# Designing a minibinder against a DUF7832 protein

The target was a DUF7832 domain-containing protein from Flavobacteriaceae. Its site combined helices, a short stretch of strand and several loops, with aromatic side chains set among many acidic ones.

The target sequence: MFGKLFNKKKKELKEVDESFVFDKAKYHFDSINEAELDEEQAYVHTGLFFAWVIKNDLYSEFLLEESNDEIEKTKSEQISPSELYMNWDGVLIGELLNKIGFNFAMDYFEFDNGEYVNDYEETLSSEDDPDIFRVRNNWENYHKIAKIIDNRFEKWNKNWC

The starting binder, 80 residues long: SRSVKLRIAFFQFRVNFLLDLMQGLSEERGGAVRYDEAESRRRLNEIIALYRNGQLDEGDAAYADLKRDLTAQLAAARAQ

A model of the two together, with the target as the first chain:
């Protein structure tokens, strides 16, 4: 009975849609240019999530084959947390994620329905003037948001079990 | 809930995403897909102005209309 209830409570993971677009940095350039901010800011919010994906081994075999050295440098914090994402021209699509990573990103990161950008703004932006485009690309900020993402992922996993 | 700045960034993101899809489809078809990018950007600017003026409900309604129209245009183009 527990195994059957456990399996019925388990959300069925969807197959990866490799062409699904989670974000492109270019979609944010209007906001960045209007505010006269550094173009890097178009990359940081998604770049920190992608660094978390890397650290948790939720990326695809395709990404591993293409970016093995940069994956290792990200895990050892030898490059900035958003650097790999920026080197991929700021394009986060389903092809870069494994099945668990894709399904988690659809539920948590996806911009219409996910809570990631809300958690990001609350955790990392200024209390006086909240702005997701004024967050430094550094490992201190990564670890602040990663703690939130870890908690979200743990809860998300329990909903499967 | 999202701040005013985050809501404006979201509107710009979504419209740019939908227009990017339309552009990609047009490129696949050698430019045969018609859509009015300039009008869509004018409506986006109106939505942003409403939000900046504190007219949030009006901005949300205008965004919903623009999103619906762009989504319908994309669906119609894909059906060709």
């Amino acid at each position: 009975m527990f195994g059957k209830l456990f399996n019925k409570k388990k959300k069925e993971l969807k197959e990866v849609d490799e062409s699904f677009v989670f974000d492109k940095a270019k979609y944010h350039f209007d906001s960045i240019n209007e505010a006269e901010l550094d173009e890097e800011q178009a990359y940081v919010h998604t770049g920190l999530f992608f660094a978390w994906v890397i650290k948790n081994d939720l990326y695809s075999e395709f990404l591993l084959e293409e970016s093995n050295d940069e994956i290792e440098k990200t895990k050892s914090e030898q490059i900035s947390p958003s650097e790999l994402y920026m080197n991929w021209d700021g394009v986060l699509i389903g092809e870069l994620l494994n099945k668990i990573g894709f399904n988690f990103a659809m539920d948590y990161f996806e911009f219409d329905n996910g809570e990631y950008v809300n958690d990001y703004e609350e955790t990392l932006s200024s209390e006086d003037d909240p702005d997701i485009f004024r967050v430094r690309n550094n490992w201190e900020n990564y670890h602040k948001i990663a703690k939130i993402i870890d908690n979200r992922f743990e809860k998300w996993n329990k909903n499967w079990c | 809930s999202r701040s005013v700045k985050l809501r404006i960034a979201f509107f710009q993101f979504r419209v740019n995403f939908l227009l990017d899809l339309m552009q990609g489809l047009s490129e696949e078809r050698g430019g045969a897909v018609r859509y009015d990018e300039a009008e869509s950007r004018r409506r986006l600017n109106e939505i942003i102005a409403l939000y900046r003026n504190g007219q949030l409900d009006e901005g949300d309604a205008a965004y919903a209309d623009l999103k619906r129209d762009l989504t319908a245009q994309l669906a119609a183009a894909r059906a060709q």

All structures and binding effects described here were predicted by computation, and none was measured in an experiment.

1. If L6A/F13V were made in the starting binder, the prediction ran, binding would probably suffer. Both positions lay in the binder's first helix. L6 had nestled against target V117, E121 and I132, which alanine hardly reached. F13 had met target D23, Y27, H28 and F111, while valine kept only Y27 and F111. Lost packing was the likely cost, though neither edit was tested alone.

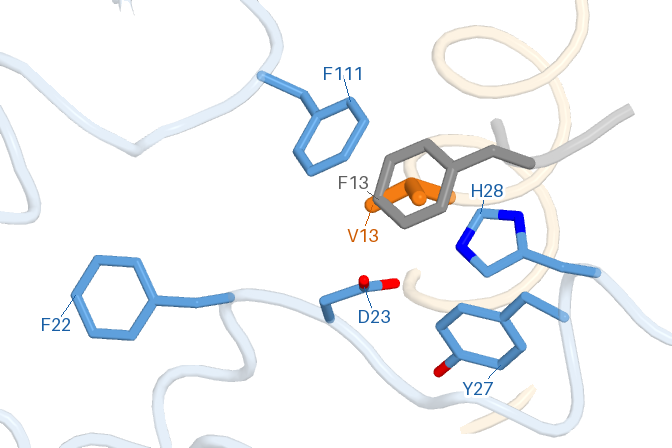
F13V near target Y27, H28 and F111, with the old side chain gray, the new one orange and target residues blue. Dashes in these pictures mark polar contacts in a single prediction; the text goes by what most predictions agree on, which may be fewer bonds.

2. R41Y/R52D, compared with the starting binder, was predicted to reduce affinity. These second-helix arginines had formed salt bridges with target D30 and E34, respectively. Tyrosine only grazed D30, and aspartate found no lasting partner. Trading positive charge for negative plausibly suited this acidic edge poorly.

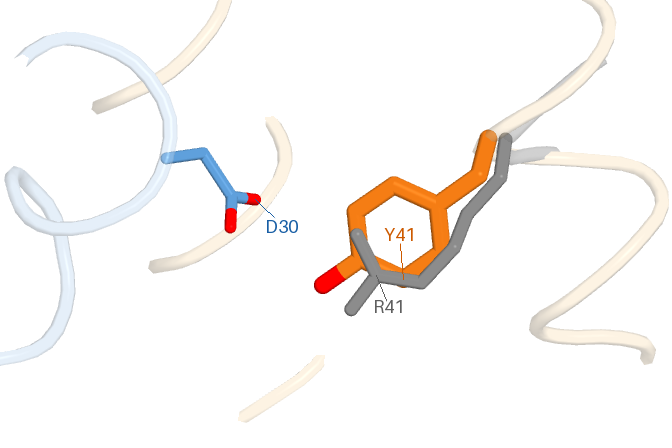
R41Y beside target D30.

3. The F13L/R52E variant was expected to lose a great deal of affinity. It gave up the ring that lay against target Y27 and F111 and the arginine that paired with target E34. The binder could not be placed reliably, so there were no new contacts to explain the loss.

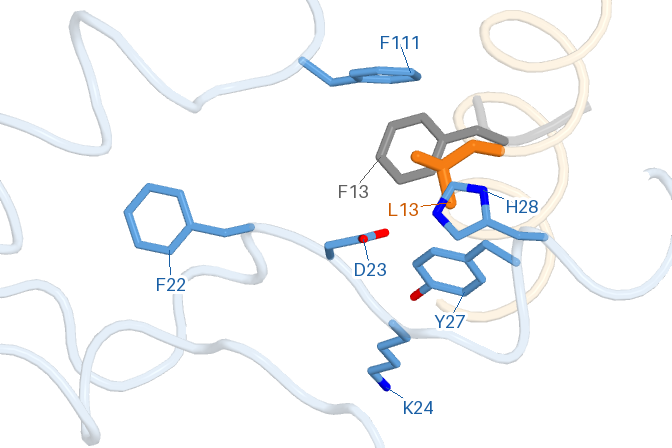
F13L, laid onto the earlier design's pose, near target Y27, H28 and F111.

4. The K5L form of the binder gripped the target less tightly in the prediction. On the first helix, K5 had made salt bridges with target loop residues D129 and D131. Leucine made no stable contact, suggesting that the charge had been useful despite the target's nearby R134.

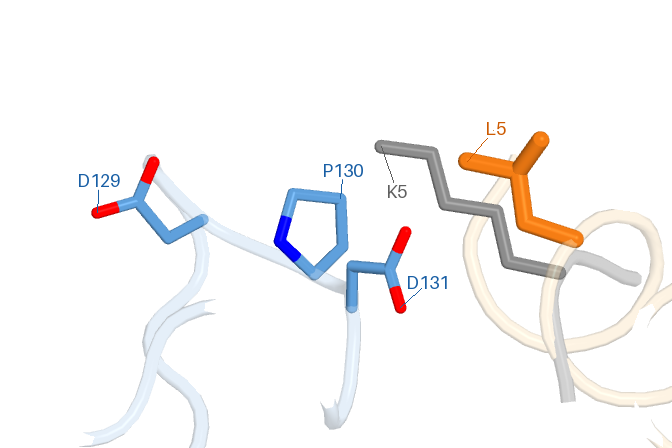
K5L beside target D129, P130 and D131.

5. When K5E was applied, predicted binding weakened. Glutamate also lost the bridges to target D129 and D131, and it did not pair with target R134. With both a neutral and an acidic replacement falling short, this loop appeared to prefer a positive partner.

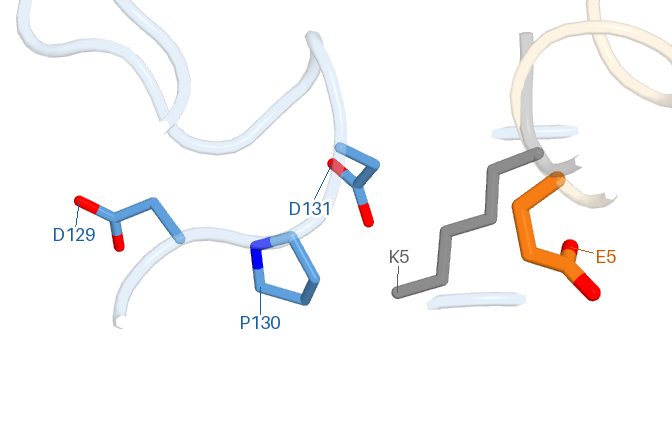
K5E beside target D129, P130 and D131.

6. With K5L/F13L, binding was expected to be severely compromised. The binder shifted: L5 lay against target S31 and F133, without lysine's salt bridges, and L13 met target D23, K24 and Y27 but not H28 or F111. The original residues probably helped hold the helix in register.

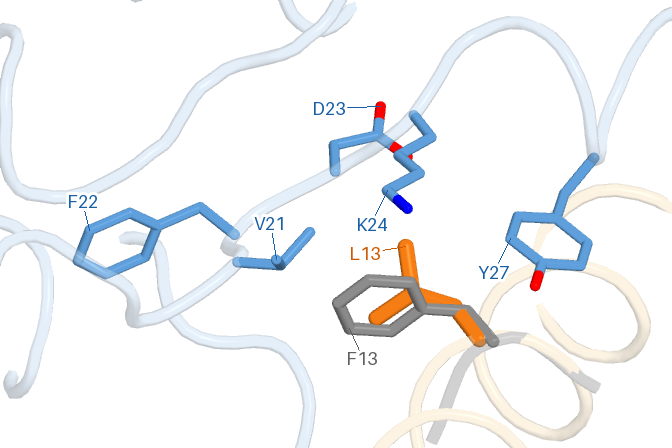
F13L near target D23, K24 and Y27, with the old binder laid onto the new pose.

7. F13Y, compared with the best design so far, still the starting binder, was predicted to reduce affinity. Tyrosine kept phenylalanine's packing partners and added a hydrogen bond to the backbone of target F22, so the contacts did not explain the decline. Perhaps burying the hydroxyl cost more than that bond repaid.

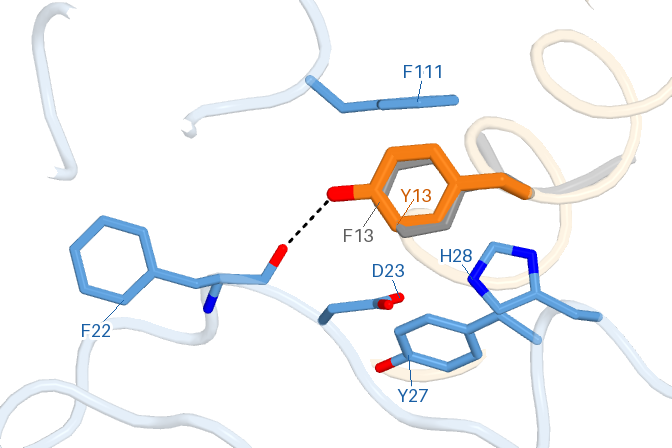
F13Y among target F22, D23, Y27, H28 and F111.

8. The N16Y variant was expected to keep about the same affinity. On the first helix, N16 had rested on target Y27 and hydrogen-bonded to its backbone and to target D30. Tyrosine lost the backbone bond but kept the rest and added packing against D30. The trade seemed even, and the edit was not kept.

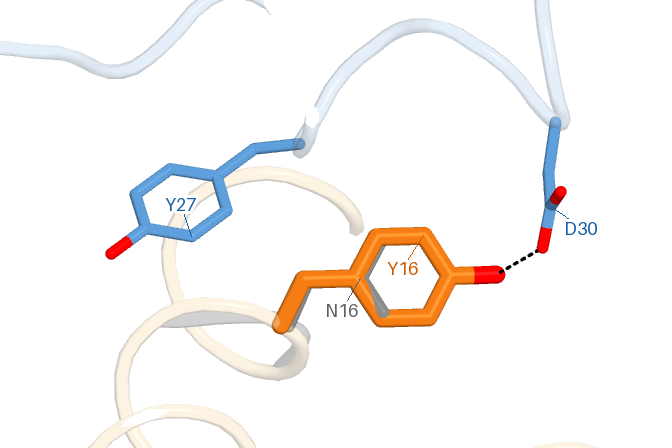
N16Y beside target Y27 and D30.

9. The R52H/K67I form held the target about as tightly in the prediction, and was set aside. Histidine lost the bridge to target E34, while isoleucine, on the third helix, lost only a glancing touch with target D112. The binder's R52 bridge therefore looked dispensable.

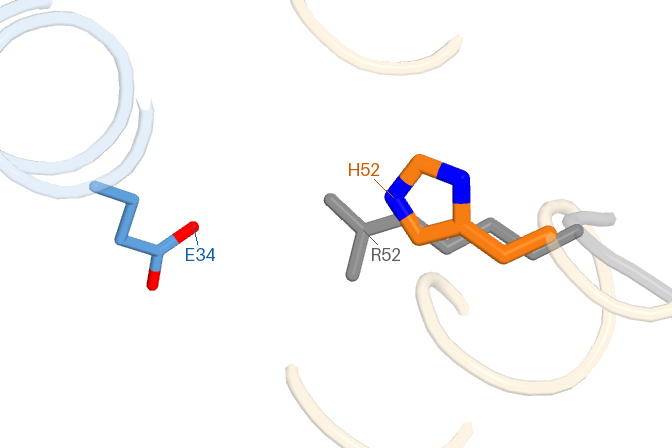
R52H beside target E34.

10. When R2M/F17I was applied, computed binding weakened sharply. R2, in the binder's opening loop, had hydrogen-bonded to target N118 and the backbone of target F111, whereas methionine, lacking side-chain donors, merely brushed them. On the first helix, isoleucine kept F17's contact with target Y27 but lost V21. Either edit could have contributed.

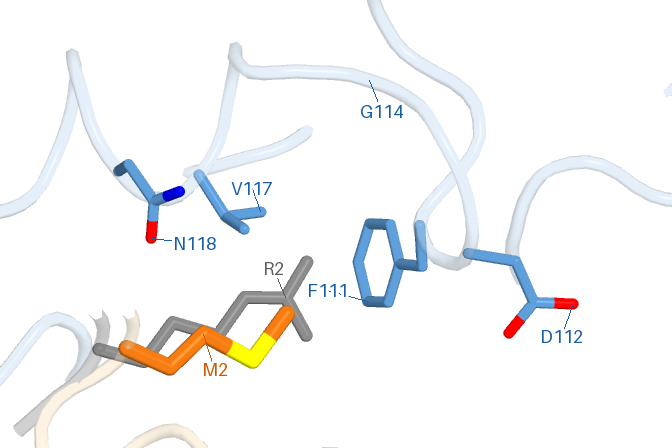
R2M near target F111, V117 and N118.

11. If R2V/R52S were made, predicted binding would be badly compromised. Valine lost R2's hydrogen bonds, serine lost the bridge to target E34, and binder K5 parted from target D131. Since R52 had been replaced harmlessly in design 9, suspicion fell mainly on position 2.

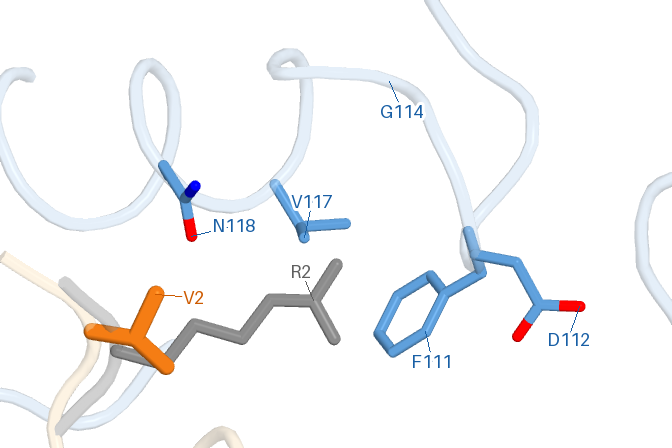
R2V near target F111, V117 and N118.

12. F13S/N16T, compared with the best design so far, was predicted to reduce affinity greatly. The binder adopted a different pose, with serine against target I132 and threonine just reaching target S31. Both original residues had contacted target Y27, so the helix had probably lost its anchorage there.

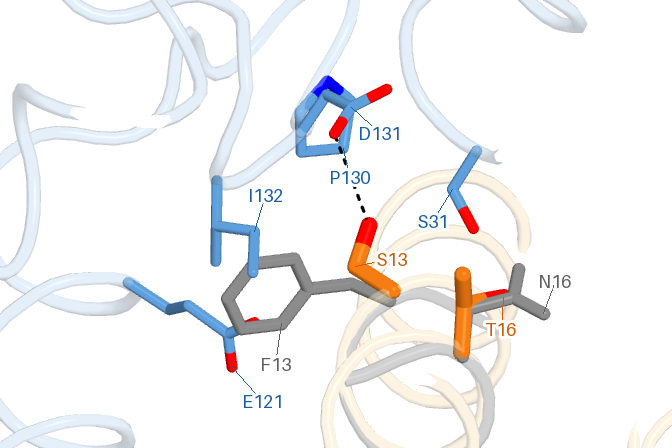
F13S/N16T near target S31 and I132, with the old binder laid onto the new pose.

13. The Q12Y variant was predicted to gain affinity. On the first helix, glutamine had touched and hydrogen-bonded to target S31. Tyrosine spread across target D30, S31 and E34 and hydrogen-bonded to E34. Elsewhere, binder K67 gained a bridge to target D112, while binder N16 lost its bond to the target backbone. Broader coverage of the target helix plausibly explained the gain, and Q12Y was carried forward.

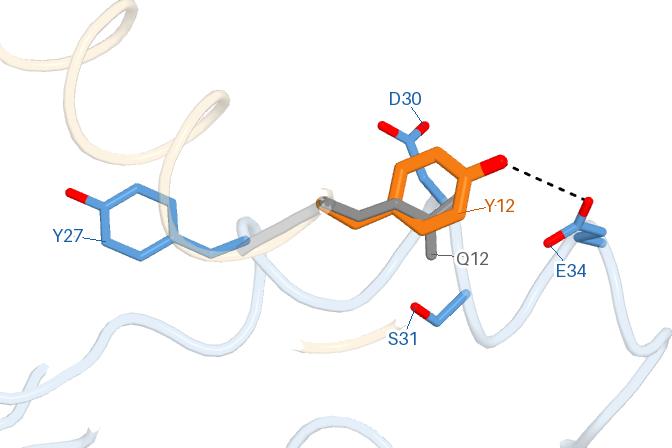
Q12Y beside target D30, S31 and E34.

14. The A9N/F10R form was expected to grip far less tightly than the Q12Y design. On the first helix, A9 had sat against target F133, and F10 against target F111 and D112. No dependable pose emerged, leaving only the inference that polar side chains suited this aromatic patch poorly.

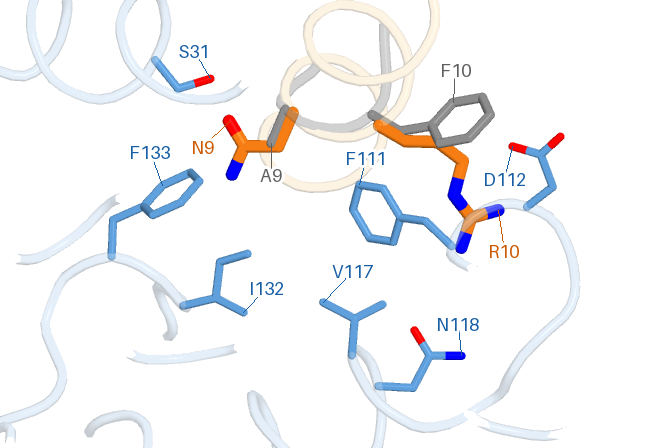
A9N/F10R, laid onto the earlier design's pose, near target F111, D112 and F133.

15. When F17K was applied, modelled binding stayed about the same. Lysine preserved the packing against target V21 and Y27 and added a hydrogen bond to the V21 backbone, while binder R41 lost its bridge to target D30. Lysine's long hydrocarbon stem apparently stood in for the ring. The edit was not kept.

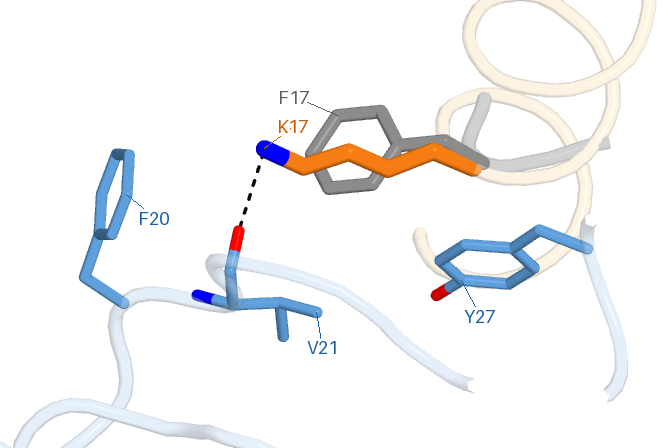
F17K beside target V21 and Y27.

16. With F13Y/N16S, binding was expected to suffer. Tyrosine retained target Y27, H28 and F111 but lost D23, and the shorter serine touched target Y27 without asparagine's bond to D30. F13Y alone had already been unfavorable, so serine's share remained unclear.

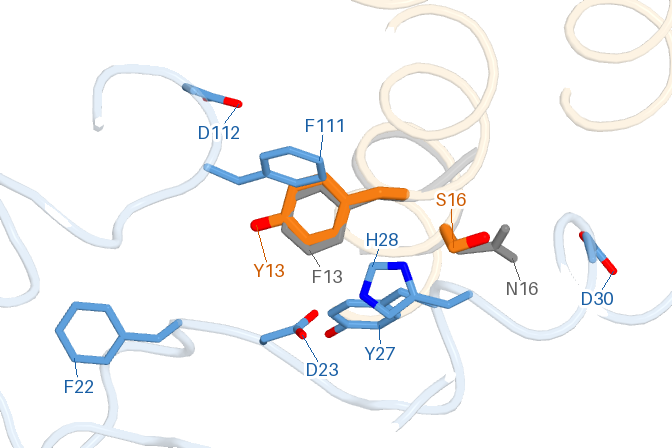
F13Y/N16S near target Y27, H28, D30 and F111.

17. F10L/Y12R, compared with the best design so far, was predicted to enhance affinity. Leucine stayed against target F111 and gave up contact with D112. Arginine lay along target D30, hydrogen-bonded to S31 and formed a salt bridge with E34, where tyrosine had offered a neutral hydrogen bond. Binder R2 also reached the backbone of target G114, although the bridges from binder D20 to target K24 and binder R41 to target D30 disappeared. Better charge matching may have helped, but neither edit was isolated. Both were carried forward.

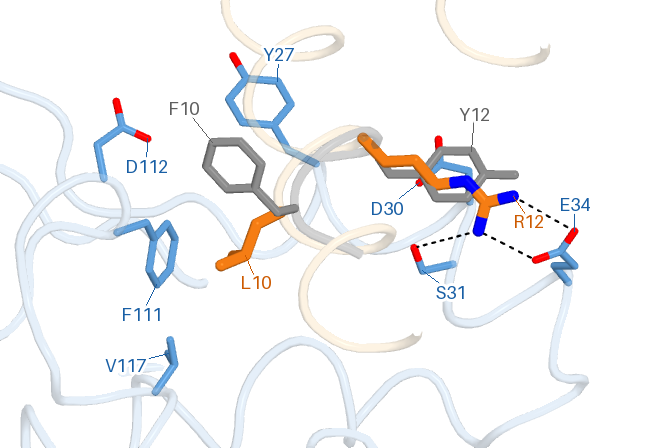
F10L/Y12R near target D30, S31, E34 and F111.

18. The D20Y variant was expected to lose much of its affinity. On the first helix, aspartate had paired with target K26 and had both touched and hydrogen-bonded to target Y27. The variant had no trustworthy pose, so lost charge and added bulk were only possible explanations. D20 stayed.

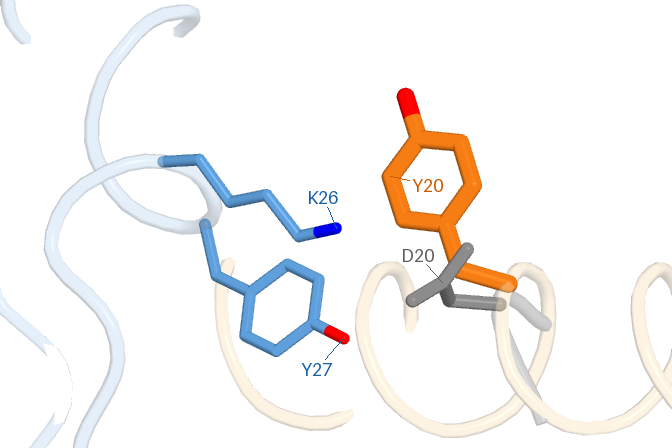
D20Y, laid onto the earlier design's pose, beside target K26 and Y27.

The best overall was design 17, which differed from the start by F10L/Q12R. It was predicted to bind far better than the starting binder, with a confidently modelled interface.

Its sequence: SRSVKLRIALFRFRVNFLLDLMQGLSEERGGAVRYDEAESRRRLNEIIALYRNGQLDEGDAAYADLKRDLTAQLAAARAQ

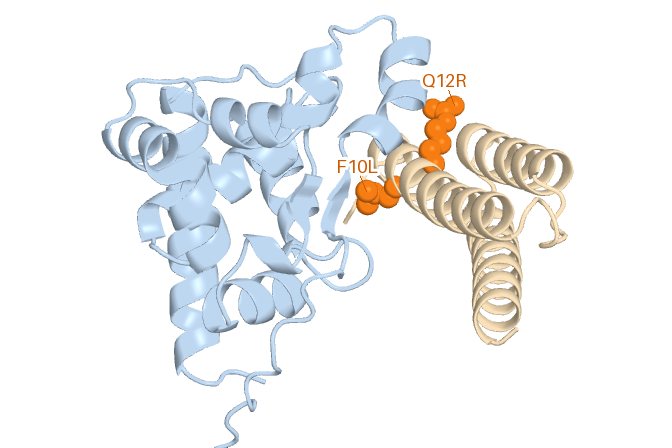
The final complex, with the target pale blue, the binder pale orange and the F10L/Q12R side chains as orange spheres.

What did this target want? The predictions favored a binder helix with a nonpolar center: L6, A9, L10 and especially F13, whose ring lay among target Y27, H28 and F111. Around that center they favored matched polar partners on the binder: R2 donating hydrogen bonds near target F111 and N118, K5 facing target D129 and D131, R12 reaching target E34, and D20 answering target K26. Binder S3 and R14 also made polar contacts but were never edited.

There was room for tyrosine at binder position 16, lysine at 17 and histidine at 52. The predictions argued against shrinking F13 or giving it a hydroxyl, removing the positive charge at 5, and putting tyrosine at 20. On the less direct evidence of paired edits, they also discouraged nonpolar residues at 2, acids at 52, and polar replacements at 9 and 10 together.